Researcher: Bacterial acyl carrier protein presents acidic side chains right beside greasy ones, so a binder has to accommodate charge and hydrocarbon on the same surface. How does a nanobody manage that?

The target sequence is: MTNLEKYNSAFIEVFEVSEEQLNSELVYQSVNTWDSVGHMQLIAELEDTYDIMMDTDDIIDFSSYEKGKEIMKKYEVEL

The starting nanobody is: QVQLQESGGGLVQPGGSLRLSCAASGFPVRNRSMYWVRQAPEKGLEWVSTIGRGGGYTYYKDSVKGRFTVSRDNAKNTLYLQMNSLKPEDAAQYYCATFVRYGGRRLLYRGQGTQVTVSS

Computed backbone of the complex, before any changes:
Amino acid sequence: MTNLEKYNSAFIEVFEVSEEQLNSELVYQSVNTWDSVGHMQLIAELEDTYDIMMDTDDIIDFSSYEKGKEIMKKYEVEL
Amino acid sequence: QVQLQESGGGLVQPGGSLRLSCAASGFPVRNRSMYWVRQAPEKGLEWVSTIGRGGGYTYYKDSVKGRFTVSRDNAKNTLYLQMNSLKPEDAAQYYCATFVRYGGRRLLYRGQGTQVTVSS
């Protein structure tokens, strides 16, 4: 799977969203599954997927599907 | 077998302090990110705090920053939450938790919880 496919799969599985929902409107709390616990579940899934440890500031700043793509670049994950 | 046992809850006045403990067995707590979550009556689970694998970082919900401190004692395989300056909004059943894989999915595993009551 490509890096983007892995990224998208994490969102689909954790938040139970469709591929069509993977856009700029997918932000923290835009769906009921992206609450505070779901947020940490997504972070844990991404850390495991890419074998990284995210900094606290990056976890805080991970506010949307699109912002997450920018953050992953810091960890050498090109999407 | 993974087990988590929370303790240390109780009744406290606003502004008071409590220290919660979470005794873990079946895995070393230093090898996983560990979480404190809470649930008030008729509400969903709310994440409170994280301590990262290897002790690399701690992270808190904004409303508890500066008041709560998560820590662990690897020799005792125990996680702690020091709660200071408690507010009525902090009243909840508190759980320590970690993510485990079950049937290929990552699921939140938590203990039975310990009740924190803040009486004004």
């Amino acid at each position: 799977m490509t890096n983007l496919e892995k990224y998208n799969s994490a969102f689909i599985e954790v938040f139970e969203v469709s591929e069509e929902q993977l856009n700029s409107e997918l932000v923290y709390q835009s769906v009921n599954t992206w609450d505070s616990v779901g947020h940490m579940q997504l972070i844990a899934e991404l850390e495991d997927t890419y074998d990284i440890m995210m900094d606290t500031d990056d976890i805080i700043d991970f506010s949307s599907y699109e912002k997450g793509k920018e953050i992953m670049k810091k960890y050498e994950v090109e999407l | 077998q993974v087990q988590l046992q929370e303790s240390g809850g109780g009744l406290v006045q606003p502004g008071g302090s409590l220290r919660l403990s979470c005794a873990a067995s079946g895995f070393p707590v230093r090898n996983r990110s560990m979480y404190w979550v809470r649930q008030a009556p008729e509400k969903g689970l709310e994440w409170v705090s994280t301590i990262g694998r290897g002790g690399g970082y701690t992270y808190y919900k904004d409303s508890v920053k500066g008041r709560f401190t998560v820590s662990r004692d690897n020799a005792k395989n125990t996680l702690y939450l020091q709660m200071n300056s408690l507010k009525p909004e902090d009243a909840a059943q508190y759980y320590c938790a970690t993510f485990v894989r079950y049937g290929g999915r990552r699921l939140l595993y938590r203990g039975q919880g310990t009740q924190v009551t803040v009486s004004s």

Modeller: All structures here are computed, and the binding outcomes come from assessing those models, not from measurement. Residues are numbered sequentially along each chain, without an antibody numbering scheme.

Researcher: Is Arg106Leu, in the binder's CDR3, likely to strengthen binding?

Modeller: Yes, the predicted gain is large, and this becomes the working design. Arginine forms salt bridges with target Glu45 and Asp48. Leucine gives those up but keeps the contact with target Ala44 and the backbone hydrogen bond to Gln41. Binder Tyr57 also shifts from target Ile59 to Met53. A compact nonpolar group may suit this spot, though the contacts don't fully explain the gain.

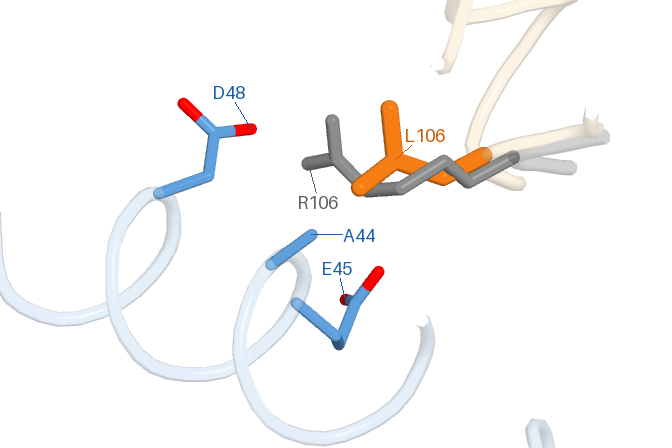
Arg106Leu, with the old side chain gray, the new one orange, and target Ala44, Glu45 and Asp48 blue. Dashes in these pictures mark polar contacts in a single prediction; a bond that most other predictions lack is treated as absent in the text.

Researcher: Suppose CDR3 also carried Arg101Glu. Would the nanobody be a poorer binder?

Modeller: Yes, a far poorer one is predicted. Arg101 pairs with target Glu45 and Asp48, whereas the glutamate variant has no reliably modelled binding position. Repulsion between like charges is a plausible cause.

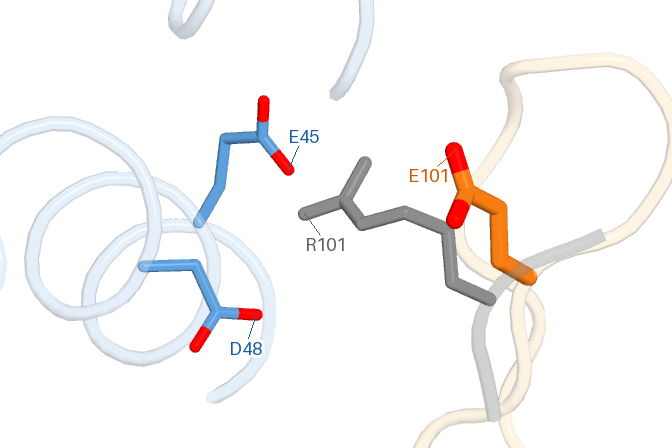
Arg101Glu beside target Glu45 and Asp48.

Researcher: Is binding gained or reduced with Thr50Asp and Tyr57Ser together in CDR2?

Modeller: Sharply reduced, in the prediction. Thr50 grazes target Met40, and Tyr57 rests against target Met53. With both replaced, the nanobody cannot be placed with confidence, and the trial doesn't separate their effects.

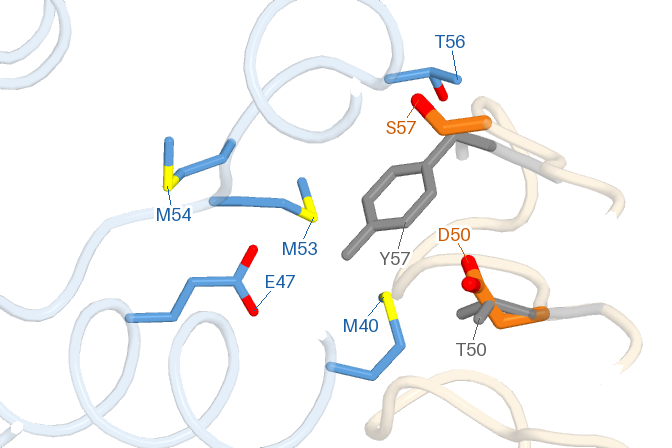
Thr50Asp and Tyr57Ser with target Met40, Met53 and nearby residues.

Researcher: Tell me whether combining Tyr57Asp in CDR2 with Tyr102Ile in CDR3 gains or loses affinity.

Modeller: It gains predicted affinity, and both substitutions join the working design. Position 57 trades packing on target Met53 for a faint contact with Thr56, while position 102 has no consistent target contact before or after. These contacts offer no clear explanation, and neither substitution can take the credit alone.

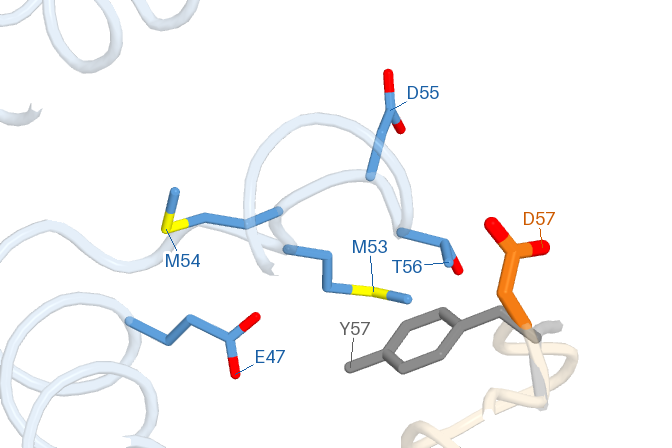
Tyr57Asp near target Met53, Asp55 and Thr56.

Researcher: Does Arg101His favour binding or disfavour it?

Modeller: It strongly disfavours modelled binding. The salt bridges to target Glu45 and Asp48 give way to a glancing contact with Asp48, and binder Leu106 loses a contact it has with target Glu45 in this design. Histidine is shorter and mostly uncharged, which may leave it a weaker partner for those acids.

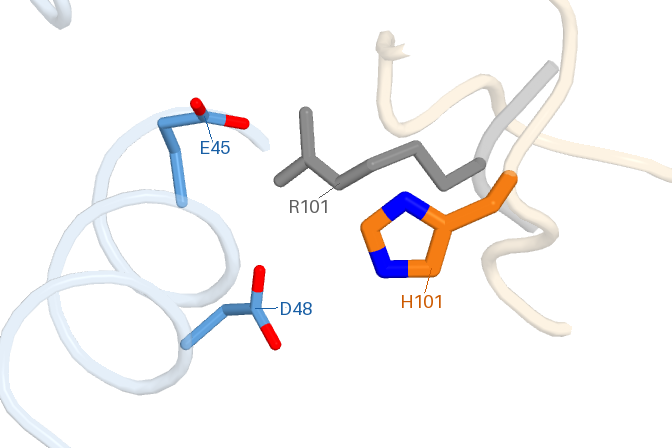
Arg101His with target Glu45 and Asp48.

Researcher: Is Arg105Gly, in CDR3, likely to strengthen binding?

Modeller: No, it is expected to weaken it. Arginine makes a salt bridge to Glu16 in a target loop, while glycine only brushes target Glu13. Losing the charge pair probably matters, and glycine may also loosen CDR3.

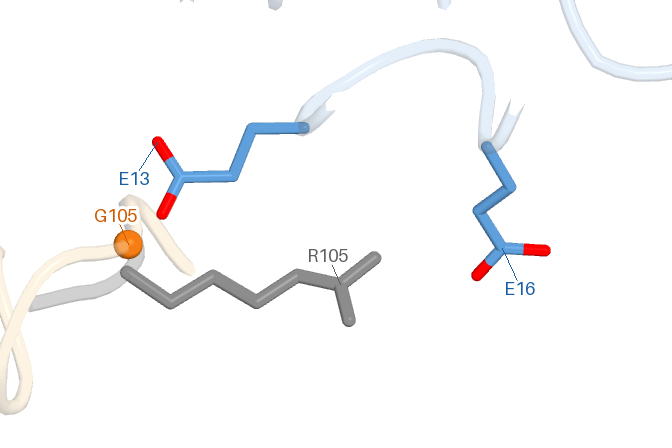
Arg105Gly near target Glu13 and Glu16.

Researcher: Suppose Arg53Thr were present in CDR2. Would that make a poorer binder?

Modeller: Yes, much poorer by prediction. Arginine lies against target Met53, which threonine scarcely reaches. Arginine's long hydrocarbon stem may supply packing that a short, branched side chain cannot.

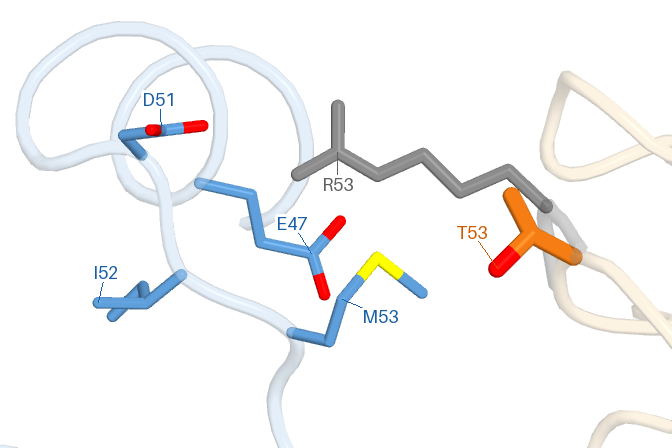
Arg53Thr with target Glu47, Asp51, Ile52 and Met53.

Researcher: Is binding gained or reduced with Gly52Gln, next door in CDR2?

Modeller: Gained, by a large computed margin, so the working design takes it on. Glycine makes no lasting target contact. Glutamine packs against target Met53 and hydrogen-bonds to the backbone of Met54. It seems to fill unused space while giving that target loop a polar partner.

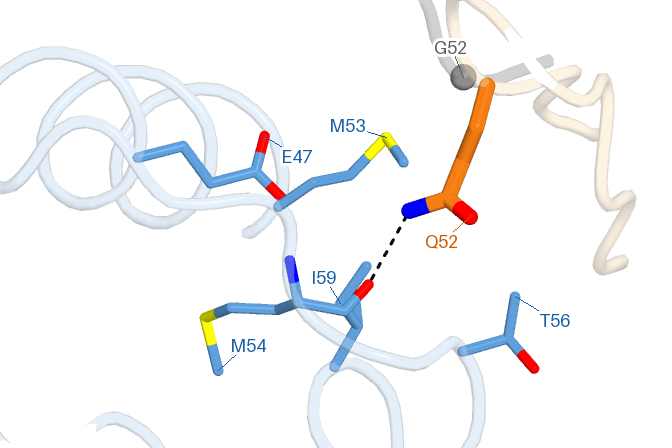
Gly52Gln beside target Met53, Met54 and Ile59.

Researcher: With Gln52 in the binder, tell me whether Arg101His gains or loses affinity.

Modeller: Neither; predicted affinity is about unchanged, and arginine stays. Histidine replaces the two salt bridges with a hydrogen bond to target Asp48. That bond, or the added support from binder Gln52, may be why a previously costly substitution is now tolerated.

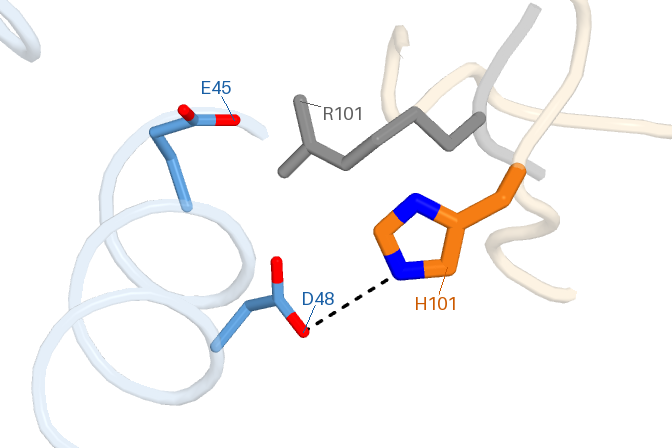
Arg101His alongside target Glu45 and Asp48.

Researcher: Does Gln52Ser favour binding or disfavour it?

Modeller: It disfavours it in the model. Both the packing on target Met53 and the bond to the Met54 backbone disappear. Serine can form hydrogen bonds but is probably too short to reach.

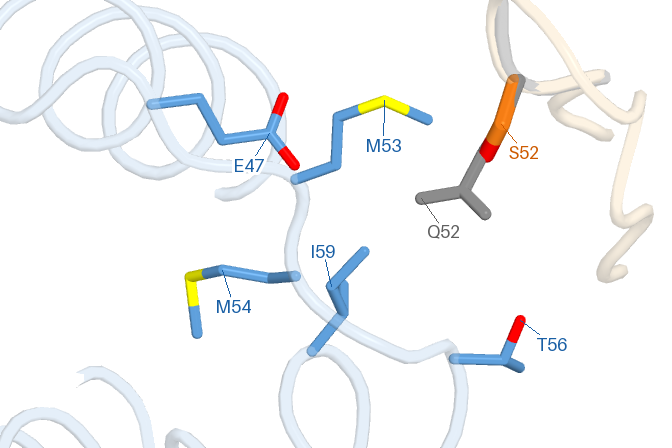
Gln52Ser near target Met53 and Met54.

Researcher: Is Gln52Phe likely to strengthen binding?

Modeller: No, the prediction is far weaker binding. Phenylalanine meets target Ile59 in place of Met53 and Met54, and binder Arg53 gains a hydrogen bond to the backbone of target Ile52. The ring cannot reproduce glutamine's hydrogen bond, and the new contacts apparently don't compensate.

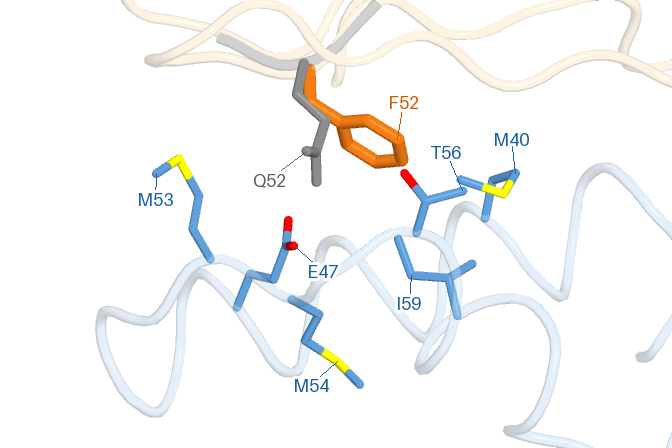
Gln52Phe with target Met53, Met54 and Ile59.

Researcher: Suppose CDR2 carried Tyr59His. Would the nanobody bind more poorly?

Modeller: Yes, a large loss is predicted. Tyrosine spans target Met40, Thr56, Ile59 and Ile60. Histidine hydrogen-bonds to Thr56 but covers only Thr56 and Ile59, and binder Gln52 stops packing on target Met53. The smaller, more polar ring seems a poor match for this largely hydrophobic patch.

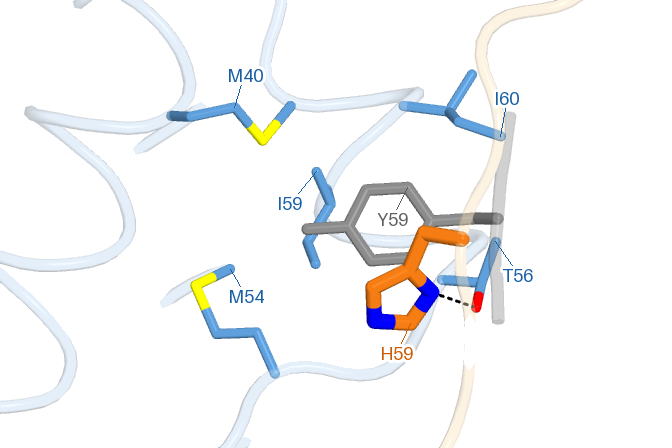
Tyr59His among target Met40, Thr56, Ile59 and Ile60.

Researcher: Is binding gained or reduced with Gln52Trp?

Modeller: Greatly reduced, as modelled. Tryptophan contacts target Glu47, Met53, Met54 and Ile59, and binder Arg53 gains a salt bridge to target Glu47. Yet the hydrogen bond to the target's Met54 backbone is missing, as with serine and phenylalanine. This suggests that a well-placed amide matters more here than broad contact.

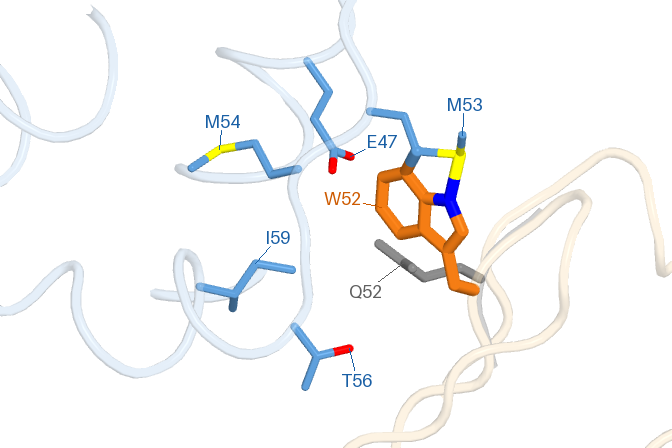
Gln52Trp with target Glu47, Met53, Met54 and Ile59.

Researcher: Tell me whether Arg53Lys in CDR2, with Phe99Leu in CDR3, gains or loses affinity.

Modeller: It loses predicted affinity. Lysine keeps the charge but hardly meets target Met53. Phenylalanine covers target Met40, Gln41 and Ala44, of which leucine retains only Gln41, and binder Tyr59 also loses target Met40. Thinner packing is a likely cause, though either substitution could be responsible.

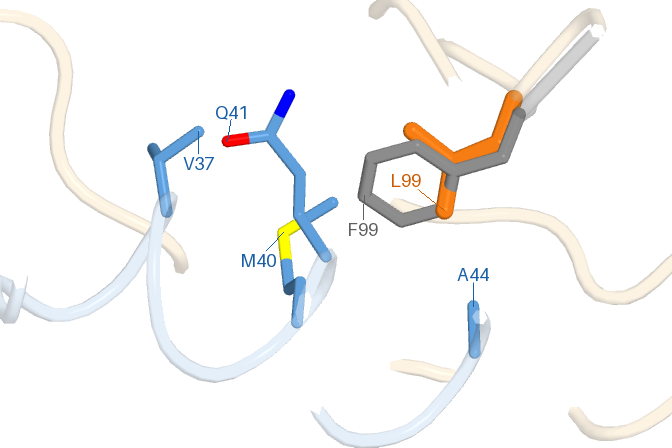
Phe99Leu beside target Val37, Met40, Gln41 and Ala44.

Researcher: Does Tyr35Lys in CDR1, together with Phe99Asn, favour binding or disfavour it?

Modeller: The pair disfavours computed binding. Lysine, like tyrosine, rests on target Met40. Asparagine hydrogen-bonds to target Gln41 but gives up phenylalanine's packing, while binder Leu108 gains contact with that glutamine. Losing aromatic cover over this helix may be the cost, but neither change is isolated.

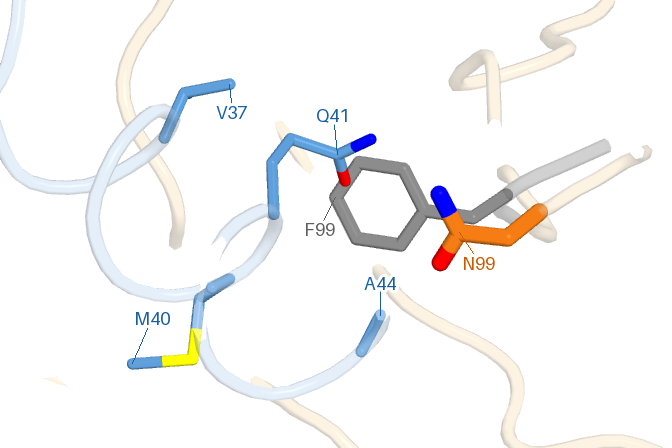
Phe99Asn near target Val37, Met40, Gln41 and Ala44.

Researcher: Is Leu106Val likely to strengthen binding?

Modeller: No, it is predicted to be about neutral, so leucine stays. Valine keeps the backbone hydrogen bond to target Gln41 and the contact with Ala44. It adds a backbone bond to target Glu45 and packing on Glu45 and Asp48, without evident benefit. Either aliphatic side chain seems to fit.

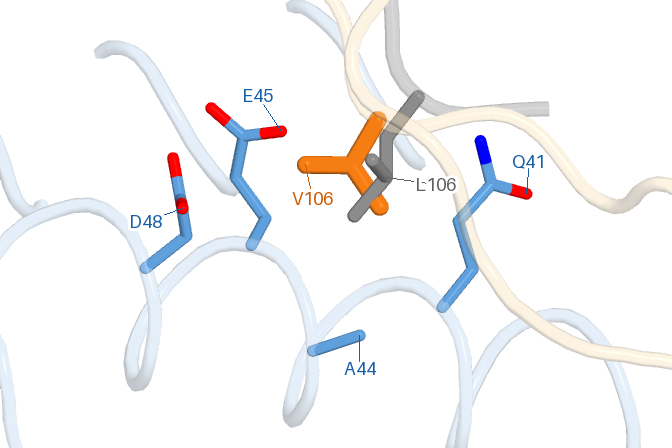
Leu106Val with target Gln41, Ala44, Glu45 and Asp48.

Researcher: Which design ranks best overall?

Modeller: The one carrying Gly52Gln, Tyr57Asp, Tyr102Ile and Arg106Leu. It is predicted to bind far better than the start, and its interface is modelled with confidence.

Its sequence is: QVQLQESGGGLVQPGGSLRLSCAASGFPVRNRSMYWVRQAPEKGLEWVSTIQRGGGDTYYKDSVKGRFTVSRDNAKNTLYLQMNSLKPEDAAQYYCATFVRIGGRLLLYRGQGTQVTVSS

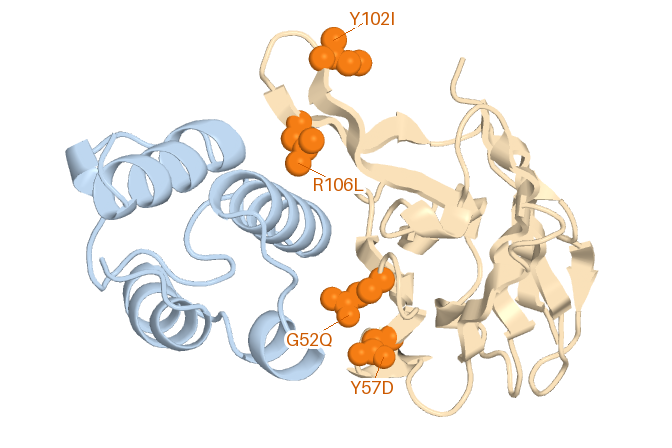
The final complex, with the target pale blue, the binder pale orange, and side chains that differ from the start as orange spheres.

Researcher: What does this target want from a binder?

Modeller: The predictions favour aromatic cover around target Met40, from binder Tyr59 and Phe99 alongside Tyr35. Framework Trp47 and Leu45, never varied, extend the contact to target Ser36 and Val37. At the target's Met53 and Met54 loop, they favour glutamine at binder position 52 for its reach and hydrogen bond, and a long arginine at 53. Binder Arg101 and Arg105 suit the target's acids, although histidine can serve at 101 once Gln52 is present. Position 106 does better with leucine or valine, even though arginine makes salt bridges there.

They argue against an acid at binder position 101, glycine at 105, threonine at 53, histidine at 59, and either tiny or aromatic residues at 52.